# Reshaping a nanobody against a TetR/AcrR family regulator

Our target is a TetR/AcrR family transcriptional regulator from Acidimicrobiales.

Target sequence: MAGEQALPSTGSASERACEPVQPDTHDSILQRARDLFARQGYRGTSIRQLTSGLGLTPAALYYHFTGKEDVLAGVLAPMERDGETIIARMAQLEPTPEALREVLDRYFDLLARDIVAFRLVADDVDVQQSAVGQRLRAQARDLFAWLTGSAPEVEDRIRAAAAVGTIRLSLEQSGVEPDAHRDAIIGRALQIMTD

Starting nanobody, numbered sequentially along the chain: QVQLVESGGGLVQPGGSLRLSCAASGFTLGNPFVNWYRQVPGQGLEWVTSIDDEDDTYYADSVKGRFTVSRDNPKSTVSLQMNSLKPEDTGVYYCMAYDEDLDDPSHWGQGTQVTVSS

Computed backbone of the complex, before any changes:
């Protein structure tokens, strides 16, 4: 009840006195969006669904974001930053077996941070058509170009796709402890790349 | 085909007033959710105010008490009355209409410049 919180009654919403500390509104919108996009798809998620489940007005969302695509960009921002770091590192490396291991380790980390966000980019057509989705897919093309070299044959592309796919699918099967299986997963991906 | 056209921007002295309009056409539904944003030079977009499909209004703290958003349903326009203008209100003002029933749910106008200076 508002009177229990002995604050000077600035007209703000009076929170319950024993409520746990809530995440900031910006981050709460992103977390809910991530969950809804994963459950019902990007196109299937409305602004009202994002706000009503948090007890927010649509205006509270528009204070932080210019719309659903901006919310999507926020959900995917950590993955985009990880990808930028990988691309920057690849530019410093020759394609030796040691460099290949390092790049695959970094890709493993990108996926392990948020496999749900990765699936949005990989599987949701409307996400793929978004501005942030296009940038992330450009990062994926740069990774594949580094893995396959400057004039790849079809076999080079197949090996790279299989190696990258092995990491993704193995992480999806490993559950909540992906690091326990890192060496096995990356070792298999390296074996594919060197066959 | 959906169009939004902003108008009413201009040069005004501090303490003055301007009234912006956002004329909407091509919407087949009655009252789209309308937002006003502004682009201050060197900064990103800042949300200013909203009027929702039930005509409830919402304001950023920086403009409360000075700005009033309203809708003229017969004319399919949304107006932003800006009073007591300050130099920090300078920027390009955009209206944006959102209607999730459309294939492309967000539509932006091209912006109207507001300059507050002596």
């Amino acid at each position: 009840m508002a009177g229990e919180q002995a604050l000077p009654s600035t007209g703000s919403a009076s929170e319950r006195a024993c409520e746990p500390v809530q995440p900031d509104t910006h981050d709460s919108i992103l977390q809910r969006a991530r969950d809804l996009f994963a459950r019902q798809g990007y196109r299937g998620t409305s602004i009202r669904q994002l706000t009503s489940g948090l007890g927010l007005t649509p205006a509270a969302l528009y204070y932080h974001f210019t719309g659903k695509e901006d919310v999507l960009a926020g959900v995917l921002a950590p993955m985009e930053r990880d990808g930028e770091t990988i691309i920057a590192r690849m530019a410093q490396l020759e394609p030796t077996p040691e460099a290949l291991r390092e790049v695959l380790d970094r890709y493993f980390d990108l996926l392990a941070r948020d496999i749900v966000a990765f699936r949005l980019v990989a599987d949701d057509v409307d996400v793929q058509q978004s501005a942030v989705g296009q940038r992330l897919r450009a990062q994926a093309r740069d990774l594949f170009a580094w893995l396959t070299g400057s004039a790849p044959e079809v076999e080079d592309r197949i090996r790279a796709a299989a190696a990258v796919g092995t990491i993704r699918l193995s992480l999806e099967q490993s559950g909540v402890e992906p690091d326990a299986h890192r060496d096995a997963i990356i070792g298999r991906a390296l074996q594919i790349m060197t066959d | 085909q959906v169009q939004l056209v902003e108008s009413g921007g201009g040069l005004v002295q501090p303490g003055g007033s301007l009234r912006l309009s956002c004329a909407a056409s091509g919407f087949t539904l009655g009252n789209p959710f309308v937002n006003w944003y502004r682009q201050v030079p060197g900064q990103g977009l800042e949300w200013v105010t909203s009027i929702d499909d039930e005509d409830d209004t919402y304001y950023a703290d920086s403009v409360k008490g000075r700005f009033t958003v309203s809708r003229d349903n017969p004319k399919s326009t949304v107006s932003l009355q800006m009073n007591s203008l300050k130099p920090e209100d300078t920027g390009v003002y955009y209206c944006m209409a959102y209607d999730e029933d459309l294939d492309d749910p967000s539509h932006w106008g091209q912006g109207t410049q507001v300059t507050v200076s002596s």

Every structure and binding change you will meet here is a computed prediction, not an observation.

## 1. A swap in each CDR

Following Asn35Arg + Asp53Asn + Tyr98Trp, the binder is predicted to bind more weakly. Originally, its Asn35 rests against target Tyr62, Asp53 forms a salt bridge with target Arg48, and Tyr98 meets target Ile47. The variant cannot be placed reliably, so we have no new contacts to inspect. Added bulk or lost charge could be responsible. The starting design remains our baseline.

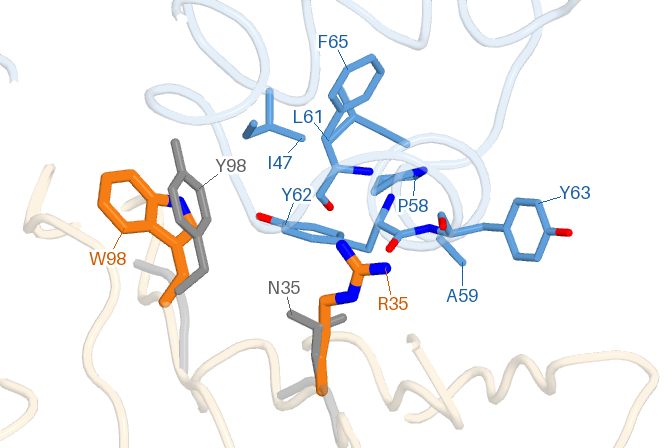
Tyr98Trp and Asn35Arg, overlaid on the earlier pose near target Ile47 and Tyr62, with old side chains gray, new ones orange and target residues blue. Dashes in these pictures mark polar contacts in a single prediction; the text follows the consensus of the predictions, so the two can differ.

## 2. Positions 55, 98 and 104

Asp55Gly + Tyr98Asp + Asp104Asn, compared with the baseline, is predicted to greatly enhance affinity. In CDR3, Asp98 gives up the tyrosine's contact with target Ile47, instead touching and hydrogen-bonding to target Tyr62. Positions 55 and 104 make no lasting contact before or after. As the binder resettles, its Phe33 reaches target Ile47, Asp52 pairs with target Arg48, and Met96 meets target Thr66. The hydrogen bond plausibly helps, but the swaps share the credit. All three go into the baseline.

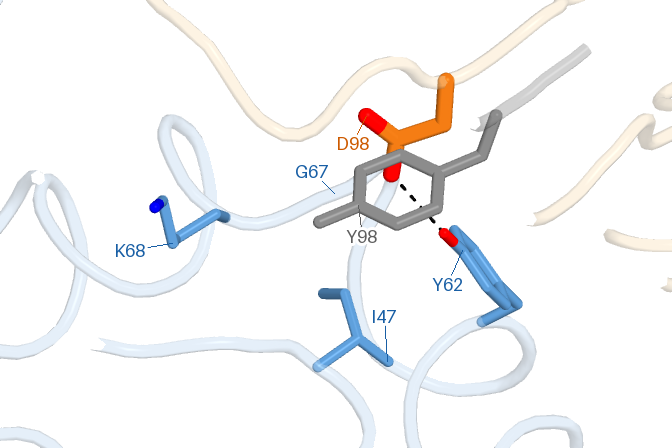
Tyr98Asp beside target Ile47, Tyr62, Gly67 and Lys68.

## 3. Positions 32, 102 and 103

Pro32Leu + Leu102Asp + Asp103Gly seems, by prediction, to enhance affinity. Position 32 loses a faint contact with target Arg48. In CDR3, position 102 leaves target Tyr42 and Asp126, and position 103 surrenders its salt bridge with target Arg43; both now just graze that arginine. Meanwhile, binder Glu100 moves from target Ile47 to hydrogen-bond with the backbone of target Lys68 and Glu69. Perhaps the flexible glycine lets the loop settle better, though the contacts offer no clear explanation. This becomes the baseline.

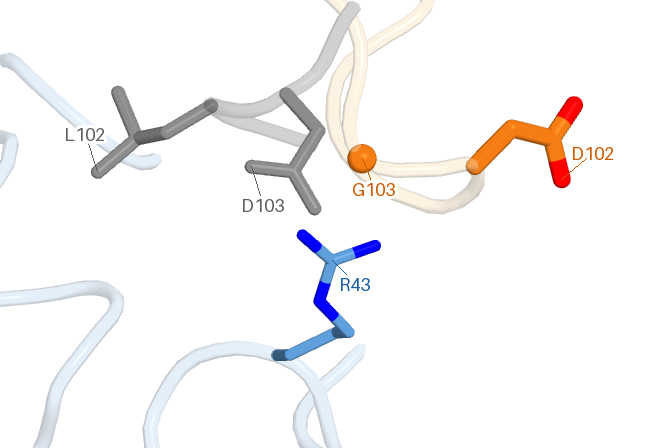
Leu102Asp and Asp103Gly near target Arg43, with the old binder overlaid on the new pose.

## 4. Positions 30 and 56

With Gly30Ser + Asp56Asn, the modelled complex seems about as tightly bound as before. These positions, in CDR1 and CDR2, have no lasting contact with the target in either version, which fits the outcome. We keep the baseline.

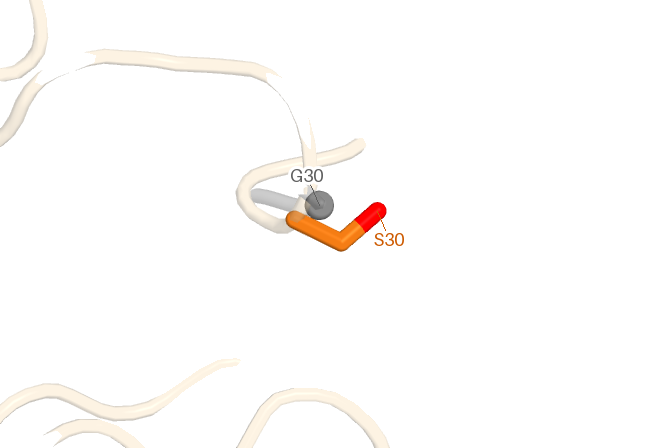
Gly30Ser, with no target residue close enough to draw.

## 5. Positions 33, 58 and 101

On this prediction, Phe33Glu + Tyr58Phe + Asp101Gln would make binding much weaker. Binder Phe33 lies against target Ile47, Arg48, Pro58 and Tyr62. Glutamate keeps Pro58 and forms a salt bridge with Arg48, but abandons the others, while binder Asp52 loses its own bridge. Phe58 retains the tyrosine's contacts. Gln101 lets go of target Ser46 and the Ile47 backbone, where binder Glu100 moves in. A new charge pair apparently cannot repay these losses. The baseline stands.

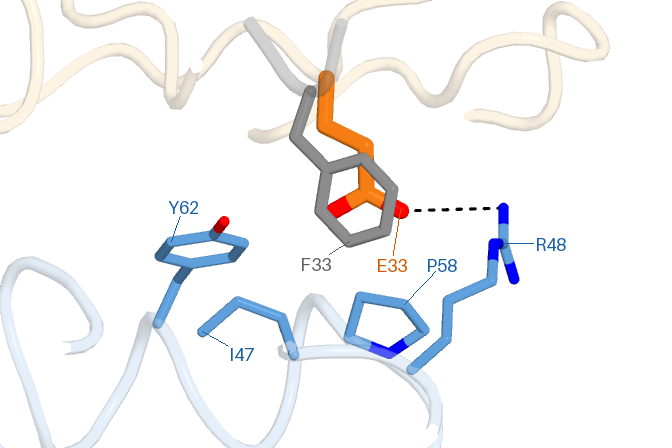
Phe33Glu among target Ile47, Arg48, Pro58 and Tyr62.

## 6. Positions 30 and 33

Following Gly30Ser + Phe33Leu, predicted binding is much weaker. Ser30 stays clear of the target. Leu33 holds target Pro58 and Tyr62 but no longer reaches Ile47 or Arg48, and binder Asp52 loses its salt bridge to Arg48. Since Gly30Ser was tolerated in design 4, you might suspect the leucine, but we have not seen it alone, and its effect may depend on its partner. We leave both swaps behind.

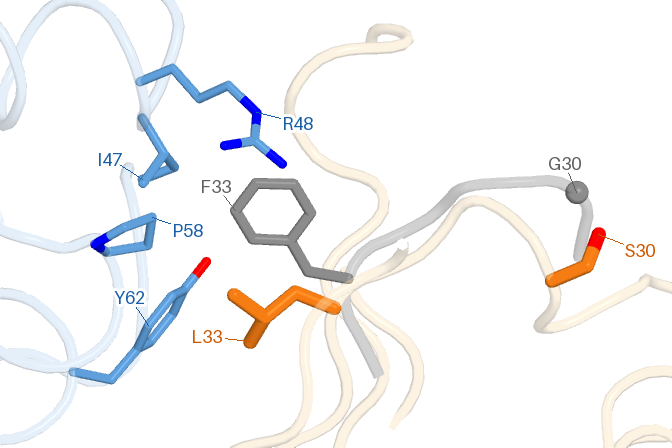
Phe33Leu and Gly30Ser, shown with target Ile47, Arg48, Pro58 and Tyr62.

## 7. Positions 35, 102 and 103

Asn35Tyr + Asp102Asn + Gly103His is predicted to reduce affinity sharply against the baseline. The binder lands somewhere else altogether. Position 35 trades target Tyr62 for Ile158, Ala161 and Ala162. Positions 102 and 103 leave target Arg43, with Asn102 brushing Arg137 and His103 meeting Phe144, Ala161 and Arg168. One reading is that a large side chain at 35 cannot fit against Tyr62, which would also suit design 1. The baseline is unchanged.

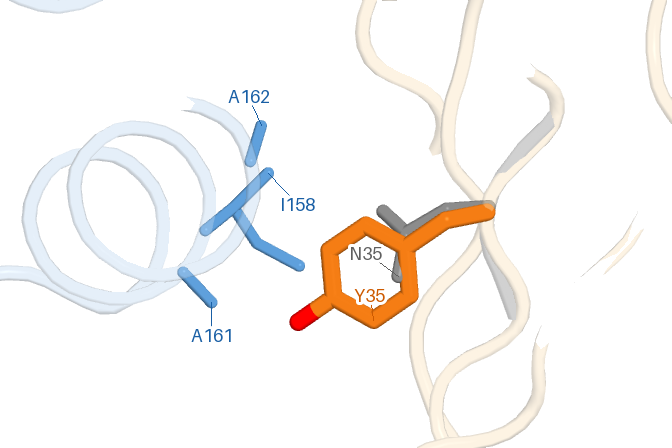
Asn35Tyr near target Ile158, Ala161 and Ala162, with the old binder overlaid on the new pose.

## 8. Positions 33, 102 and 103

Phe33Ile + Asp102Phe + Gly103Val seems to diminish predicted affinity greatly. Of the phenylalanine's target partners, Ile33 keeps only Tyr62. Phe102 gains contact with target Ser46, Ile47, Leu50 and Lys68, while Val103 still skims Arg43. Binder Glu100 leaves target Lys68 for Ile47 and Arg48, and Asp52 loses its salt bridge. Notice that extra hydrophobic contact does not rescue this design, perhaps because the neighboring contacts are disturbed. We stay with the baseline.

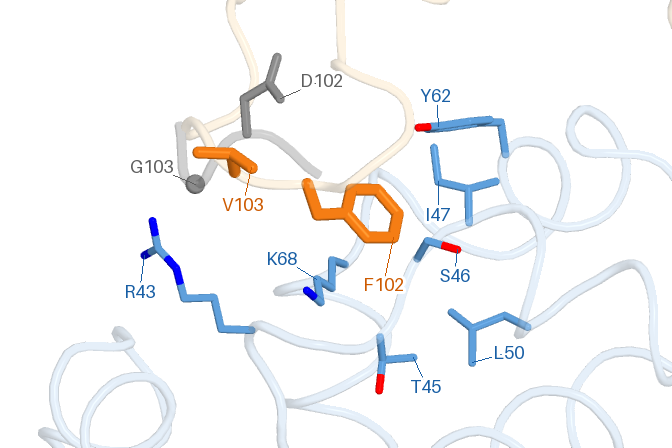
Asp102Phe and Gly103Val near target Arg43, Ser46, Ile47, Leu50 and Lys68.

## 9. Positions 33, 50 and 52

With Phe33Tyr + Ser50Trp + Asp52Met, the predicted complex seems more loosely bound. Tyr33 retains the old contacts except target Arg48. In CDR2, Ser50 only brushes target Ala59 and Tyr62, whereas tryptophan presses against both and Pro58. Neutral Met52 cannot keep the salt bridge to target Arg48, and binder Asp53 loses its bridge too. The lost charge pairing may outweigh the added surface, and none of this is kept.

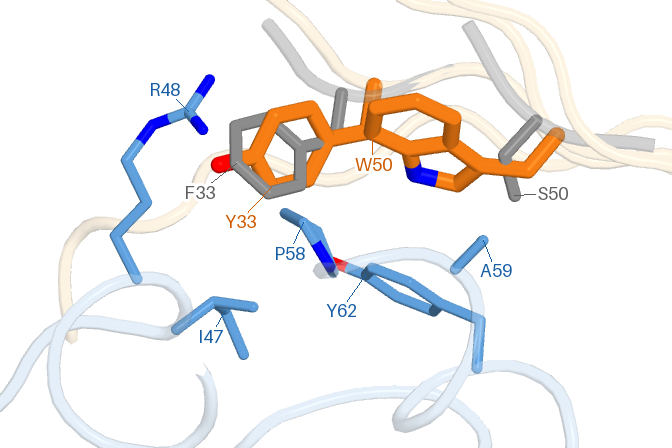
Phe33Tyr and Ser50Trp beside target Ile47, Arg48, Pro58, Ala59 and Tyr62.

## 10. Positions 50, 54 and 98

On this prediction, Ser50Tyr + Glu54Arg + Asp98Glu would weaken binding. Tyr50 covers the same patch as the tryptophan did. Arg54 puts a positive charge near target Arg48, where an acid used to sit. The longer Glu98 keeps the hydrogen bond to target Tyr62 and also reaches Ile47, Gly67 and the Lys68 backbone, while binder Glu100 leaves Lys68. Repulsion or crowding could explain the result. Our baseline holds.

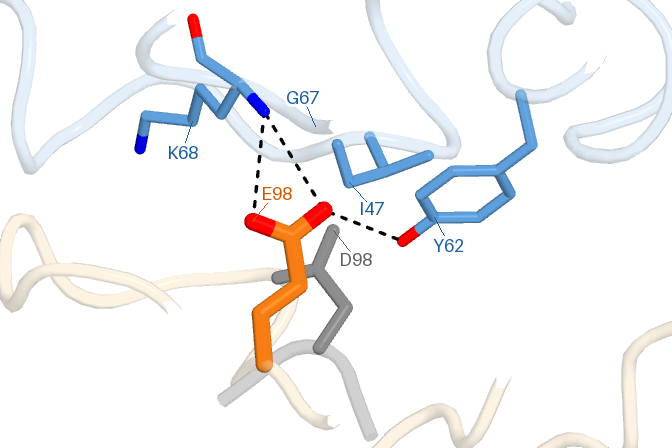
Asp98Glu among target Ile47, Tyr62, Gly67 and Lys68.

## 11. Two swaps in CDR2

Following Glu54Lys + Tyr58Phe, the binder is expected to bind about as strongly as before. Glu54 only grazes target Arg48, and lysine makes no lasting contact, so positive charge here need not be costly. Phe58 sits against target Thr57 and Ala59 just as tyrosine does, suggesting that the hydroxyl is dispensable. With nothing gained, we retain the baseline.

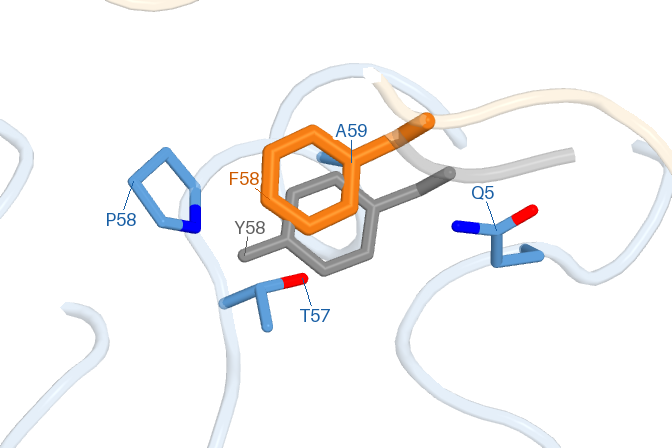
Tyr58Phe beside target Thr57, Pro58 and Ala59.

## 12. Positions 98, 101 and 103

Asp98Val + Asp101Leu + Gly103Asp, relative to the baseline, is predicted to reduce affinity greatly. Val98 touches target Tyr62 but cannot hydrogen-bond to it. Leu101 trades target Ser46 and the Ile47 backbone bond for contact with Arg48. Asp103 gains a salt bridge to target Lys68, and Glu100 one to Arg48, but binder Asp52 and Asp53 lose theirs. The lost hydrogen bonds are plausible culprits. These swaps are dropped.

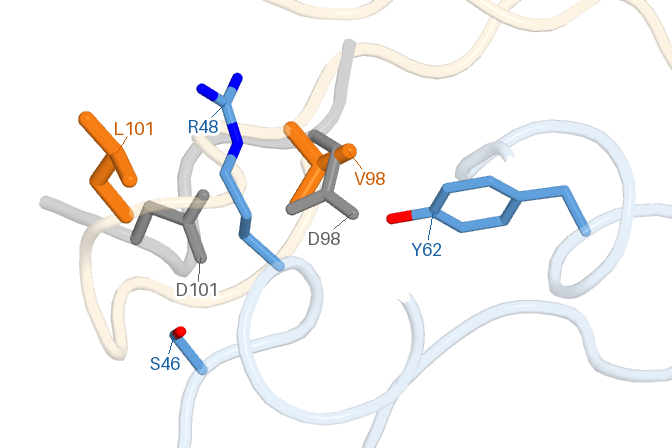
Asp101Leu and Asp98Val near target Ser46, Arg48 and Tyr62, with the old binder overlaid on the new pose.

## 13. Positions 35, 101 and 102

Asn35Gln + Asp101Glu + Asp102Glu seems to diminish affinity in the model. Each swap adds one methylene. Gln35 still meets target Tyr62 and Glu102 still skims Arg43, but Glu101 loses target Ser46 and the Ile47 backbone bond. Binder Phe33 also slips off target Ile47, and Glu100 off Lys68. I read this as a hint that length matters even when charge is preserved. The baseline stays.

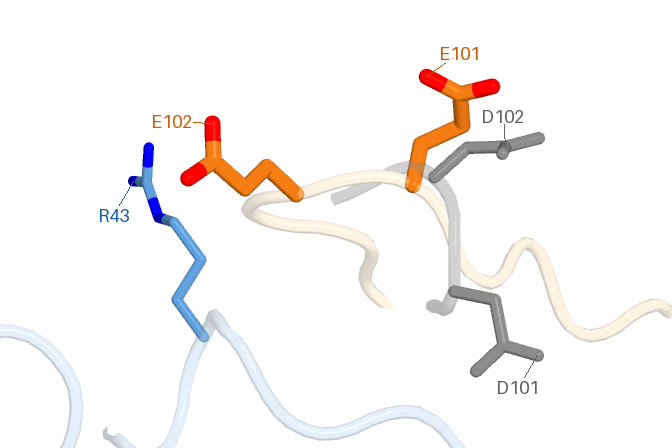
Asp101Glu and Asp102Glu near target Arg43, with the old binder overlaid on the new pose.

## 14. Positions 52, 96 and 98

With Asp52His + Met96His + Asp98Ile, the computed complex seems far more loosely bound. His52 loses the salt bridge to target Arg48, as does neighboring Asp53. His96 makes only glancing contact with target Tyr62 and Thr66, which methionine sits firmly against. Ile98 touches target Ile47 and Tyr62 without the hydrogen bond. Binder Glu100 gains backbone bonds to Ile47 and Arg48, apparently too little compensation. We keep the baseline.

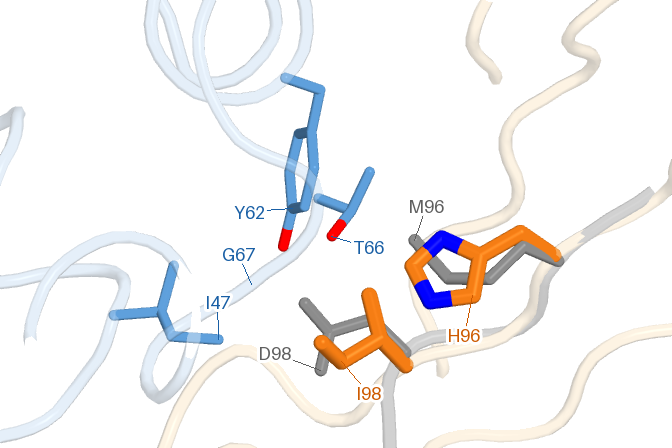
Asp98Ile and Met96His near target Ile47, Tyr62, Thr66 and Gly67, with the old binder overlaid on the new pose.

## 15. Positions 58 and 98

On this prediction, Tyr58Asp + Asp98Lys would make binding far weaker. The swaps remove the ring lying against target Thr57 and Ala59 and reverse the charge beside target Tyr62. No dependable binding arrangement emerges, so we cannot tell which matters more. Neither is carried forward.

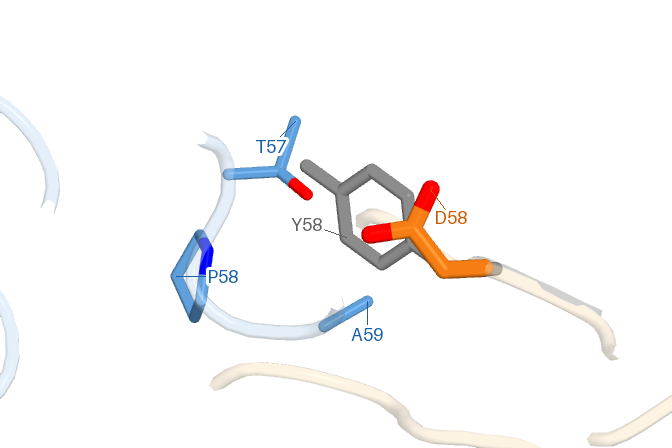
Tyr58Asp near target Thr57, Pro58 and Ala59, with the variant overlaid on the earlier pose.

## 16. Positions 33 and 105

Following Phe33Leu + Pro105Glu, the binder is predicted to bind more strongly. As in design 6, Leu33 keeps only target Pro58 and Tyr62. Position 105 makes no lasting contact either way. Binder Asp52 and Asp53 release target Arg48, but this time Glu100 forms backbone-to-backbone hydrogen bonds with Ile47 and Arg48, giving up its bond to Lys68. Removing proline may free CDR3 to use room left by the smaller leucine, though neither swap is isolated. Both join the baseline.

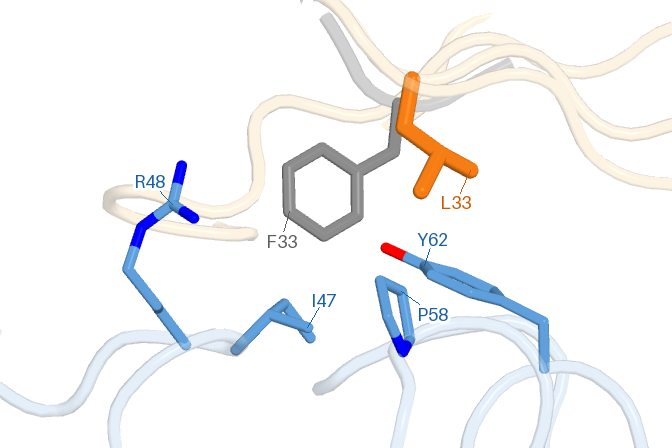
Phe33Leu beside target Ile47, Arg48, Pro58 and Tyr62.

## 17. Positions 96 and 99

Met96Leu + Asp99Glu, compared with this baseline, is predicted to reduce affinity sharply. Leu96 keeps target Tyr62 and adds Thr66, while position 99 brushes target Ile47 in both versions. Binder Glu100 stops resting against Ile47, but the contacts hardly explain so large a drop. We discard both swaps.

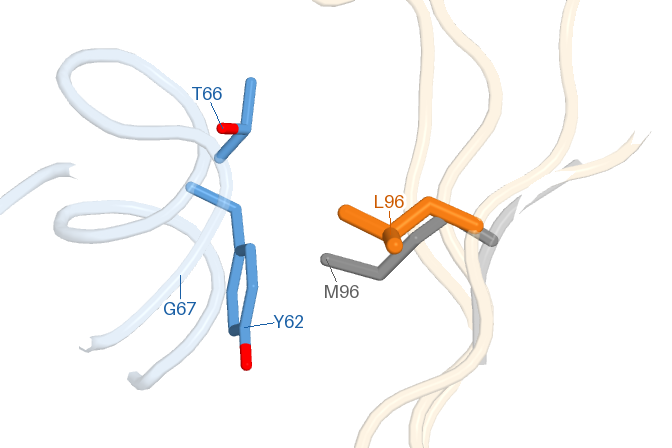
Met96Leu beside target Tyr62, Thr66 and Gly67.

## What this target wants

Design 16 is the best overall, carrying the swaps from designs 2 and 3 along with its own. Its interface is confidently modelled, and its predicted binding is far stronger than at the start.

Final sequence: QVQLVESGGGLVQPGGSLRLSCAASGFTLGNLLVNWYRQVPGQGLEWVTSIDDEGDTYYADSVKGRFTVSRDNPKSTVSLQMNSLKPEDTGVYYCMADDEDDGNESHWGQGTQVTVSS

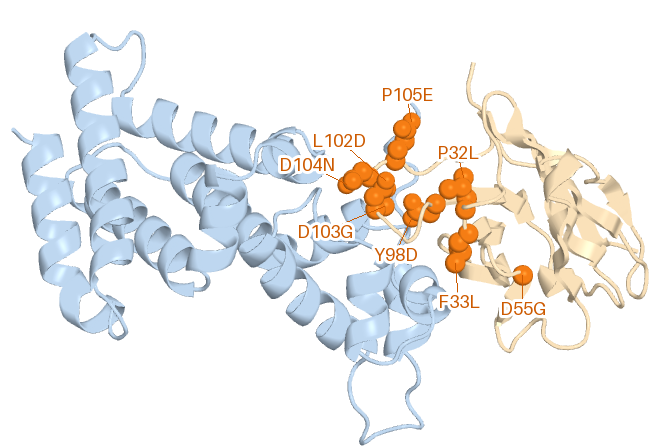
The final complex, with the target pale blue, the binder pale orange and side chains that differ from the start as orange spheres.

The predictions favor a binder built around target Tyr62, surrounded by binder Leu33, Asn35, Trp47, Met96 and Asp98. They favor a compact residue at 35, methionine at 96 and a short, hydrogen-bonding acid at 98. Position 33 suits a hydrophobic side chain, with leucine favored only in the design carrying Glu105. An aromatic ring at 58 covers target Thr57 and Ala59. Framework Tyr37 bonds to the backbone of target Tyr62 and Phe65 and joins Trp108 against Thr66, although these framework residues were never varied.

The models also favor acidic partners for target Arg48, finally supplied by binder Glu100 and Asp101 in place of the CDR2 aspartates. Glu100 also bonds backbone to backbone with target Ile47 and Arg48, Asp102 bonds through its backbone to target Lys68, and Asn104 links to target Arg43 and Lys68.

Finally, the predictions argue against bulk at 35 or 50, against losing the ring at 58, and against replacing Asp98 or Asp101, even with glutamate. Because every swap came with others, treat these as preferences inferred from combinations.